# Fitting a minibinder to serine O-acetyltransferase

A tryptophan stands out near the N-terminus of this target, on a helix rich in leucine and isoleucine. The protein is serine O-acetyltransferase from Bacteroidaceae, possibly a single domain of it, and its partner here is a 64-residue minibinder. Every structure and effect below comes from computer prediction, not from measurement.

Target sequence: MISGMYPPHIWIHILLYMASKNKKTIKEDIIQWAYHMKIKKVSFLHQLSYLLVFEKPFRNLFYKRIGSIGKLINFFVPGEKTLYLTPHEIGGGFFIRHGYATFVNSNKIGNNCTIHQCTTIGDSGKGIPSIGNNVVIGTGAIIIGPITIGDNVTIAAGALVVDNIPSNSVVYGNKATTIKKIKINEDTLG

Starting binder: SEEVRKAARHVLNMLIDMAENGPGSDRRILGMVKLLKIVEKAIGNNDPEIKREADELIEKLLSR

Co-folded model of the target and the binder:
């Protein structure tokens, strides 16, 4: 039973889920999060409660899904304070790994996307991106401008994306390059 | 469903207890009233007692 396993305030979140017009989308989120958190072998209500209690970035997403009441609840039971989710259209199954220092400002995000921490999706001064389905965004990636990221795109860690990316692509920036090895003089090592 | 009725009862009992211990600021009262209306919507016609209790609490909170 949920009583005694989780803080009593969790019943507020459970009621808000059950009353939400977005239950289907929230279920899709929980399926992806339960897979990634390896909590698939427990009841749905247990999965929901676990994520709300232990995964602050899931709280941000949940509050985004349940409408304006989410802002009020966030004041009392905050999500990750350095995670900003601004799109009005976020497809189901959105997984946010760690979520620290992450800005998501796009026209939309499609279904089954994953975003890692320390990423920036935002305005170049000329507009904001649109993100397709099944997109994976690696740690520290920067995606800016009025560009379109197609479906089934993987953006590697640290990539700077300022142009449209066609569907079914892997995108990466320059990896570290060894320019000079430090020579160790054997006579000085003694 | 039974899960909705159970959640509604738990939330209602928590809000009753909060009101008895002093609801505090106008912001808390507004939040409590909004949650009570969500309780009523979620329960619908499935439990008239929960609806009656929620209506009574809403009136008490708004009349302070």
């Amino acid at each position: 039973m949920i009583s005694g396993m989780y803080p009593p305030h969790i019943w507020i979140h459970i009621l808000l889920y059950m009353a939400s017009k977005n239950k289907k989308t929230i279920k899709e989120d929980i399926i992806q999060w339960a897979y990634h958190m390896k909590i698939k072998k427990v009841s749905f209500l247990h999965q929901l409660s676990y994520l709300l209690v232990f995964e602050k970035p899931f709280r941000n997403l949940f509050y985004k899904r349940i409408g304006s009441i989410g802002k009020l609840i966030n004041f009392f039971v905050p999500g990750e304070k350095t995670l900003y989710l601004t799109p009005h259209e976020i497809g189901g199954g959105f997984f946010i790994r760690h979520g620290y220092a992450t800005f998501v400002n796009s026209n939309k995000i499609g279904n089954n996307c994953t975003i890692h921490q320390c990423t920036t999706i935002g305005d170049s001064g000329k507009g904001i991106p649109s993100i397709g389905n099944n997109v994976v965004i690696g740690t520290g990636a920067i995606i800016i401008g009025p560009i379109t990221i197609g479906d089934n795109v993987t953006i590697a860690a640290g990539a700077l994306v300022v142009d449209n990316i066609p569907s079914n692509s892997v995108v990466y920036g320059n990896k570290a390059t060894t320019i000079k090895k430090i020579k160790i003089n054997e006579d000085t090592l003694g | 469903s039974e899960e909705v009725r159970k959640a509604a009862r738990h939330v209602l009992n928590m809000l009753i207890d909060m009101a008895e211990n002093g609801p505090g600021s106008d912001r808390r009262i507004l939040g409590m009233v909004k949650l009570l209306k969500i309780v009523e919507k979620a329960i619908g016609n499935n439990d008239p007692e929960i609806k009656r209790e929620a209506d009574e609490l809403i009136e008490k909170l708004l009349s302070r």

Each round mutates the working design, the best binder so far, and compares the variant with it.

## The binder's first helix and the target's tryptophan

What is the predicted binding outcome of A7V? An improvement. The starting binder has no reliable placement on the target, whereas the variant settles with its Val7 against the target's Trp11, Ile14, Leu15 and Met18. Valine offers more nonpolar surface than alanine, which probably helps it grip this oily patch. A7V enters the working design.

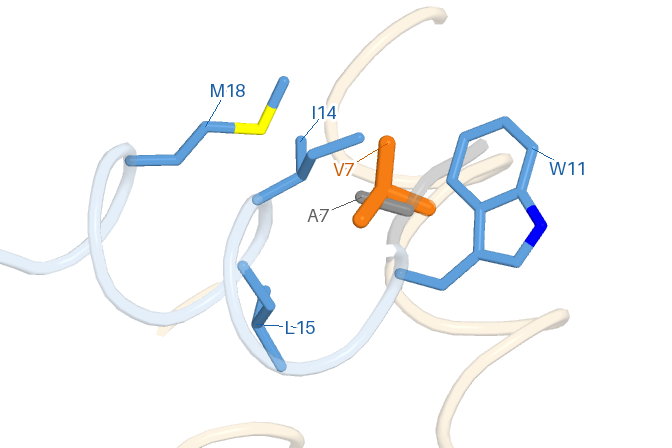
A7V beside the target's Trp11, Ile14, Leu15 and Met18, with the old side chain gray, the new one orange and target residues blue. Here and below, any dashes link polar atoms that lie close in one sampled model; some don't hold up in repeat predictions, and the text doesn't count them.

## The binder's second helix

If the working design acquires G31L, which way is binding predicted to move? Upward, and by a lot. The binder's Gly31 only grazes the target's Leu72, while leucine rests against Ile69, Leu72 and Phe76. Nearby, the binder's Arg27 gains the target's Phe76, and its Leu30 and Lys34 gain Leu72, although its Leu35, Ile38 and Val39 each give up a contact. Leucine plausibly fills a hydrophobic gap and stabilizes the helix better than glycine. G31L is kept.

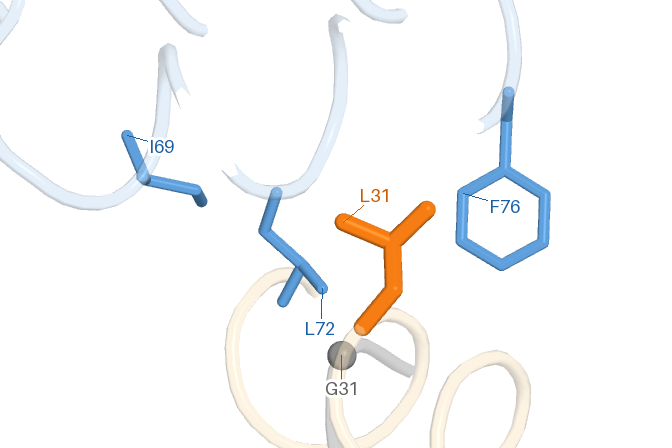
G31L with the target's Ile69, Leu72 and Phe76.

Is the K34W variant predicted to bind worse than the working design? Yes, far worse. The binder's Lys34 lies against the target's Leu72, but with tryptophan the binder has no dependable placement. A broad, rigid ring may not fit where a flexible chain does. Lysine stays.

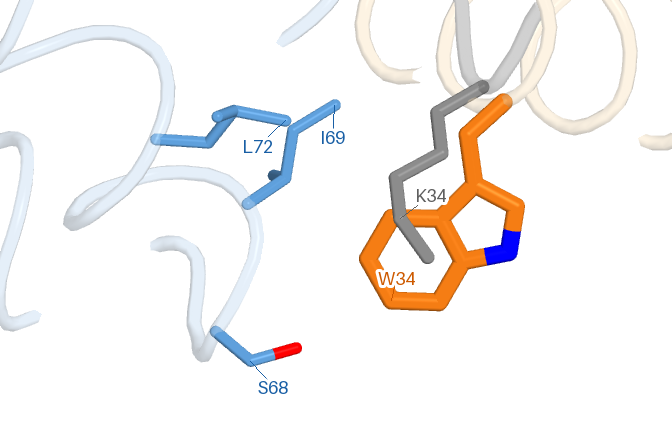
K34W overlaid on the earlier pose, near the target's Ser68, Ile69 and Leu72.

What does L31I do to modelled binding? It impairs it severely. Isoleucine at binder position 31 keeps the target's Leu72 and Phe76 and trades Ile69 for Ile73, while the binder's Leu30 loses Leu72. These are modest changes for so large a drop. Isoleucine branches closer to the backbone than leucine, so shape may be the cause. Leucine remains.

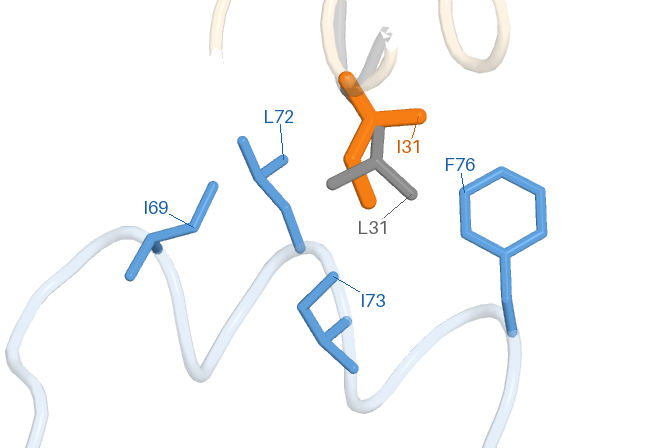
L31I among the target's Ile69, Leu72, Ile73 and Phe76.

Would the L35W variant be preferred for engaging the target? No, the working design is predicted to bind far better. The binder's Leu35 nestles against the target's Ile12 and Leu16, and with tryptophan no convincing arrangement emerges. The larger side chain probably crowds the interface, and the mutation is dropped.

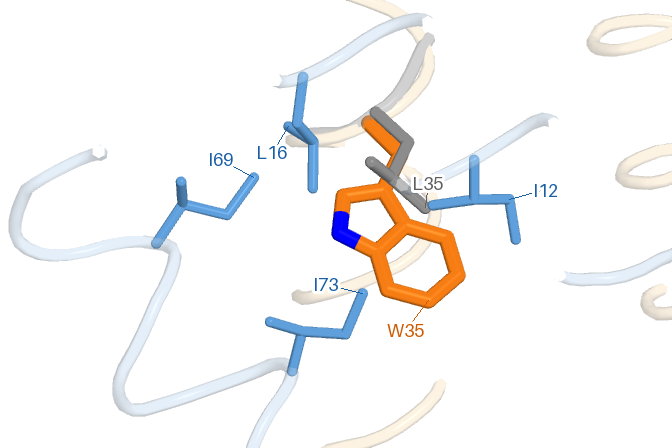
L35W superimposed on the earlier pose, with the target's Ile12, Leu16, Ile69 and Ile73.

## Along the target's N-terminal helix

Is V11W expected to increase affinity? No, a large decrease is expected. The binder's Val11 sits against the target's Trp11, Ile12 and Leu15, and replacing it leaves the binding geometry uncertain. This spot seems to have room only for a compact side chain, so valine stays.

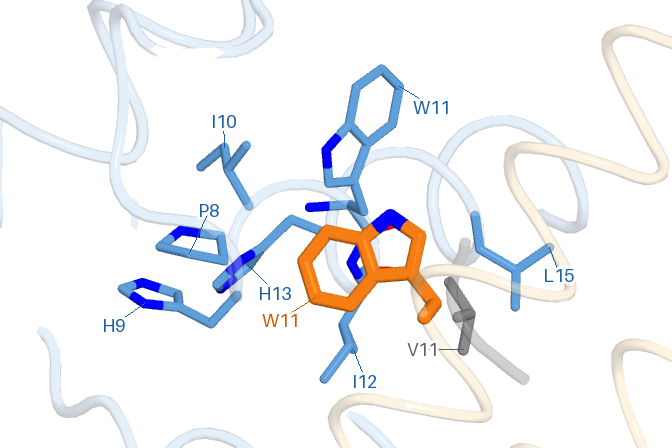
V11W placed on the earlier pose, beside the target's Pro8 through His13 and Leu15.

What binding outcome is computed for H10P? A steep reduction. The binder's His10 leans on the target's Trp11, while the proline variant finds no trustworthy position. Proline lacks the backbone hydrogen that a helix uses for hydrogen bonding, so it likely distorts the first helix as well. It is not adopted.

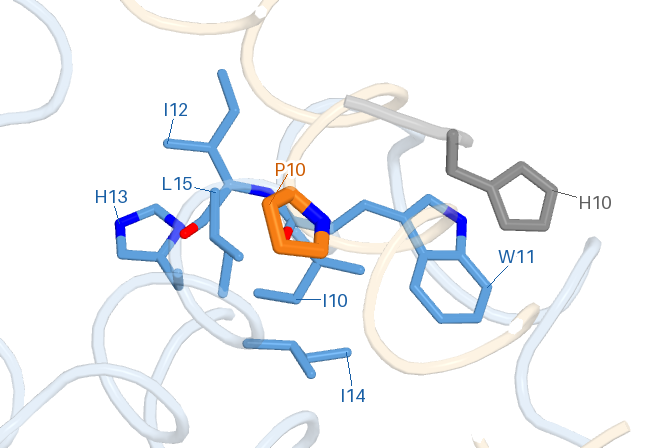
H10P overlaid on the earlier pose, alongside the target's Ile10 through Leu15.

Supposing the working design takes on L35Y, where would predicted binding go? Sharply downward. In place of the binder's Leu35 resting on the target's Ile12 and Leu16, there is no reliable docking. Tyrosine and tryptophan fare alike here, which suggests that large aromatic rings do not fit. Leucine is retained.

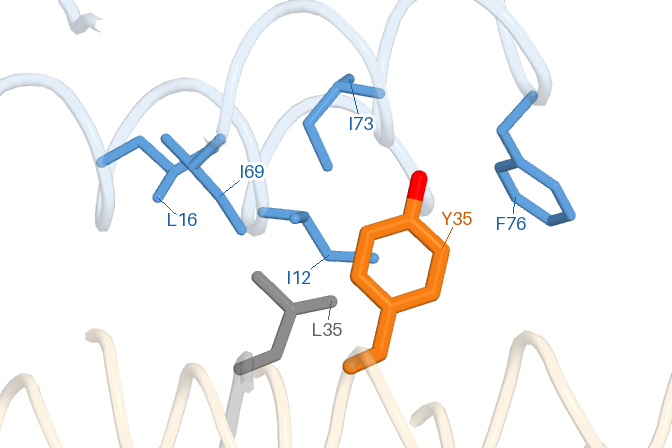
L35Y with the target's Ile12, Leu16, Ile69, Ile73 and Phe76.

Does the H10R variant bind worse than the working design in the model? No, it binds better. Like histidine, the binder's Arg10 lies against the target's Trp11, and it adds a hydrogen bond to the target's Ser3, in a loop. Arginine suits a helix, and its length probably lets it cover the ring while reaching a polar partner. H10R joins A7V and G31L in the working design.

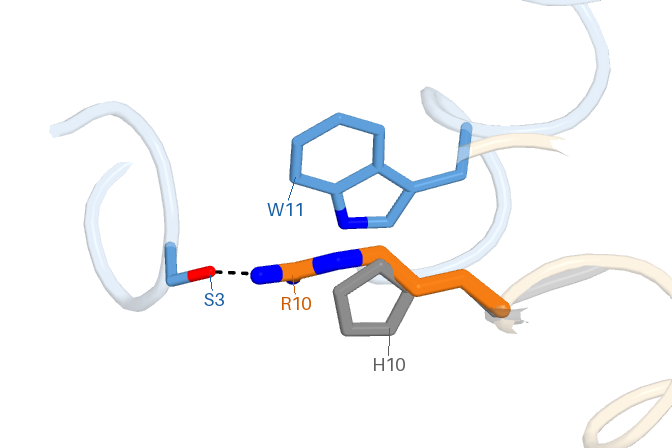
H10R with the target's Ser3 and Trp11.

## A binder loop and the two helical faces

How does N46I affect predicted binding? It weakens it greatly. Binder position 46 is in a loop and has no lasting target contact as either residue, yet the binder shifts. Its Val4 gains the target's Met18 and Ala19, and its Ala8 gains Leu15, while its Val7 loses Trp11 and Ile14 and its Val11 loses Ile12. The effect appears indirect, perhaps because asparagine supports a loop shape that isoleucine cannot. Asparagine stays.

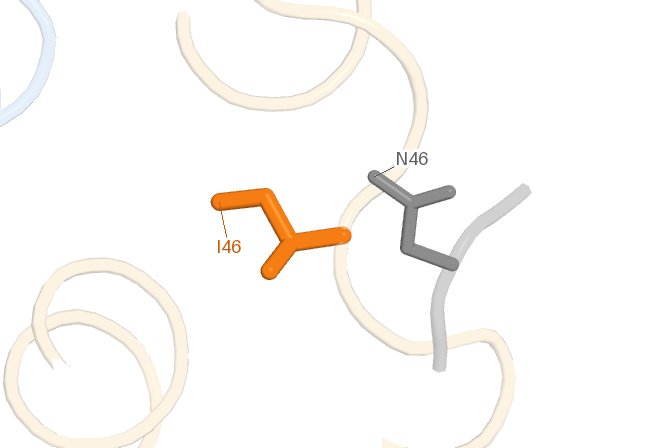
N46I with the old binder laid onto the new pose and no target residue near enough to draw.

Would the K34E variant be favored over the working design? No, neither is predicted to bind appreciably better. The binder's Lys34 rests on the target's Leu72, whereas glutamate only brushes Ile69, and the binder's Ile38 picks up Leu16 and Ile69. Those gains may offset the loss, and charge seems to matter less here than bulk. The working design keeps lysine.

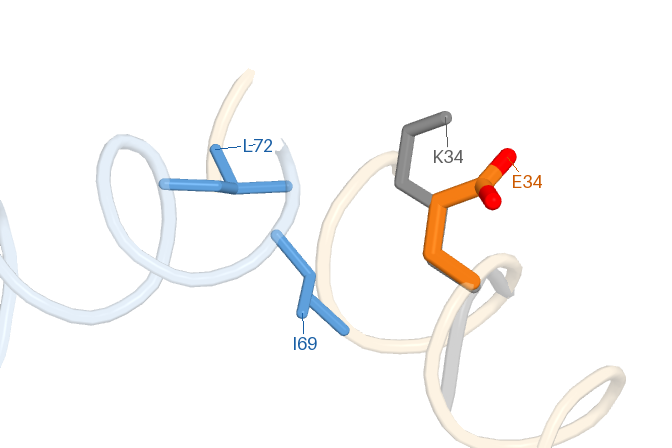
K34E near the target's Ile69 and Leu72.

Should M14A be expected to raise affinity? No, a large fall is expected. The binder's Met14 spans the target's Pro8, His9 and Ile12. Alanine no longer reaches His9, and the binder moves. Its Leu15 gains the target's Ile12 and its Met18 gains Ile12 and Phe76, but its Val7 loses Ile14 and its Arg27 loses Phe75 and Phe76. Methionine's long chain likely helps hold both helices in position, and it is retained.

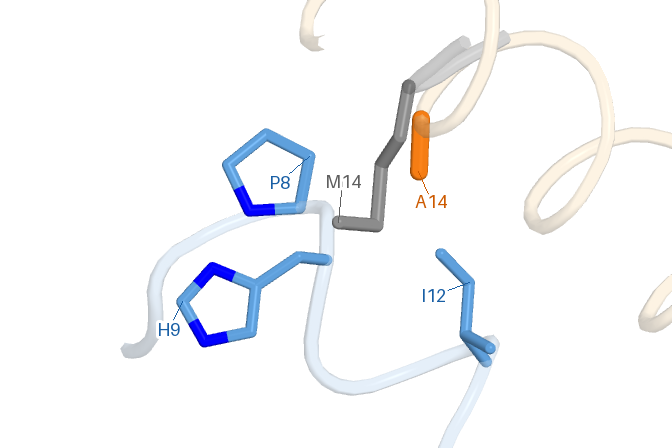
M14A with the target's Pro8, His9 and Ile12, the old binder laid onto the new pose.

What outcome for binding is predicted with L30R? No meaningful shift. Both leucine and arginine at binder position 30 lie against the target's Leu72. The hydrocarbon part of arginine can presumably stand in for leucine while its charged tip faces water. Leucine stays.

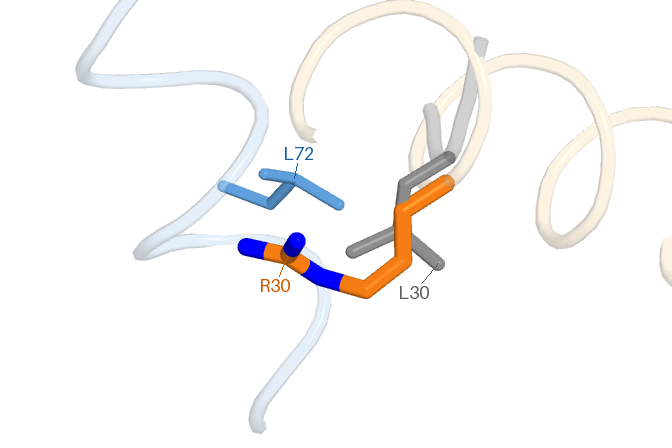
L30R beside the target's Leu72.

If the working design, now carrying Arg10, acquires L31I, which way does modelled binding move? Far downward, as before. This time both side chains touch the target's Leu72, Ile73 and Phe76. The binder's Lys34 gains the target's Ile69, and its Arg27 loses Phe76. The contacts explain little, but the repeated result supports a preference for leucine's shape, and leucine is kept.

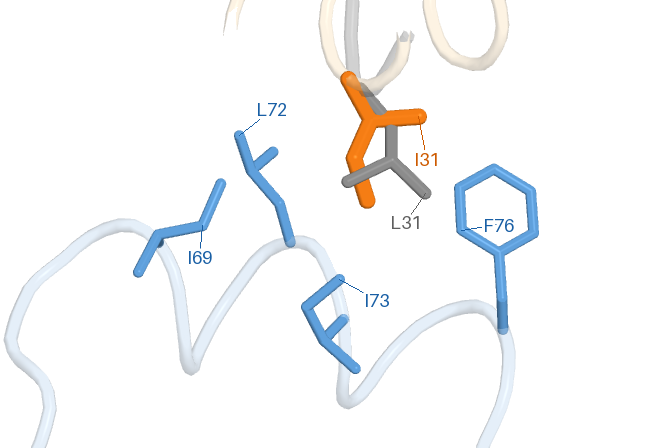
L31I in the Arg10 design, with the target's Ile69, Leu72, Ile73 and Phe76.

Is the V7L variant a worse binder than the working design, by prediction? Yes, it is worse. Leucine at binder position 7 meets the target's Trp11, Ile14, Leu15 and Met18 just as valine does, so the contacts do not account for the decline. Since valine also outperforms alanine, an intermediate size may fit best. Valine remains.

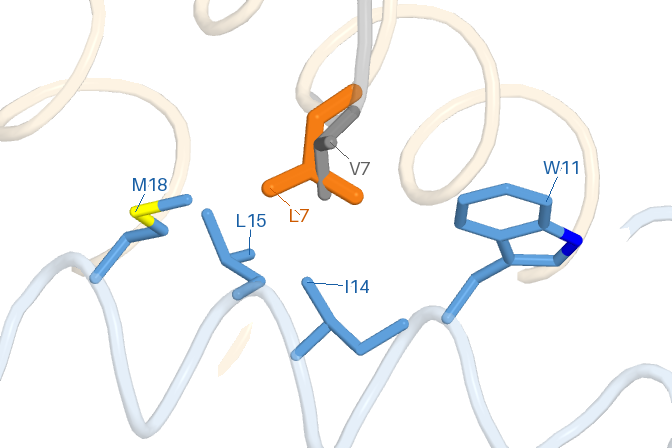
V7L against the target's Trp11, Ile14, Leu15 and Met18.

## The whole interface

The best design overall is A7V/H10R/G31L. It is predicted to bind far better than the starting binder, with a confidently modelled interface.

Final binder: SEEVRKVARRVLNMLIDMAENGPGSDRRILLMVKLLKIVEKAIGNNDPEIKREADELIEKLLSR

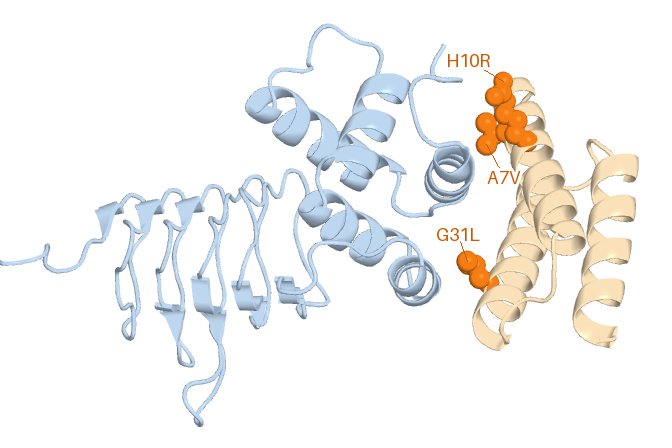
The final complex, with the target pale blue, the binder pale orange and side chains that differ from the start as orange spheres.

The predictions favor a closely fitted, mostly nonpolar surface. On the binder's first helix, they favor compact valines at positions 7 and 11 against the target's Trp11 and Leu15, and a long methionine at 14 across Pro8, His9 and Ile12. Arginine at binder position 10 combines contact with the target's Trp11 and a hydrogen bond to Ser3.

On the second helix, they favor leucine at 31 against the target's Leu72, Ile73 and Phe76, and leucine at 35 against Ile12 and Leu16. The binder's Arg27 and Arg28 meet the target's Phe76 and its Ile38 meets Leu15, though these positions are untested. Binder position 30 tolerates leucine or arginine, and 34 tolerates lysine or glutamate.

The predictions argue against large aromatic rings at binder positions 11, 34 and 35, proline at 10, and alanine at 14. They also disfavor isoleucine at loop position 46, and even the conservative swaps to leucine at 7 and isoleucine at 31.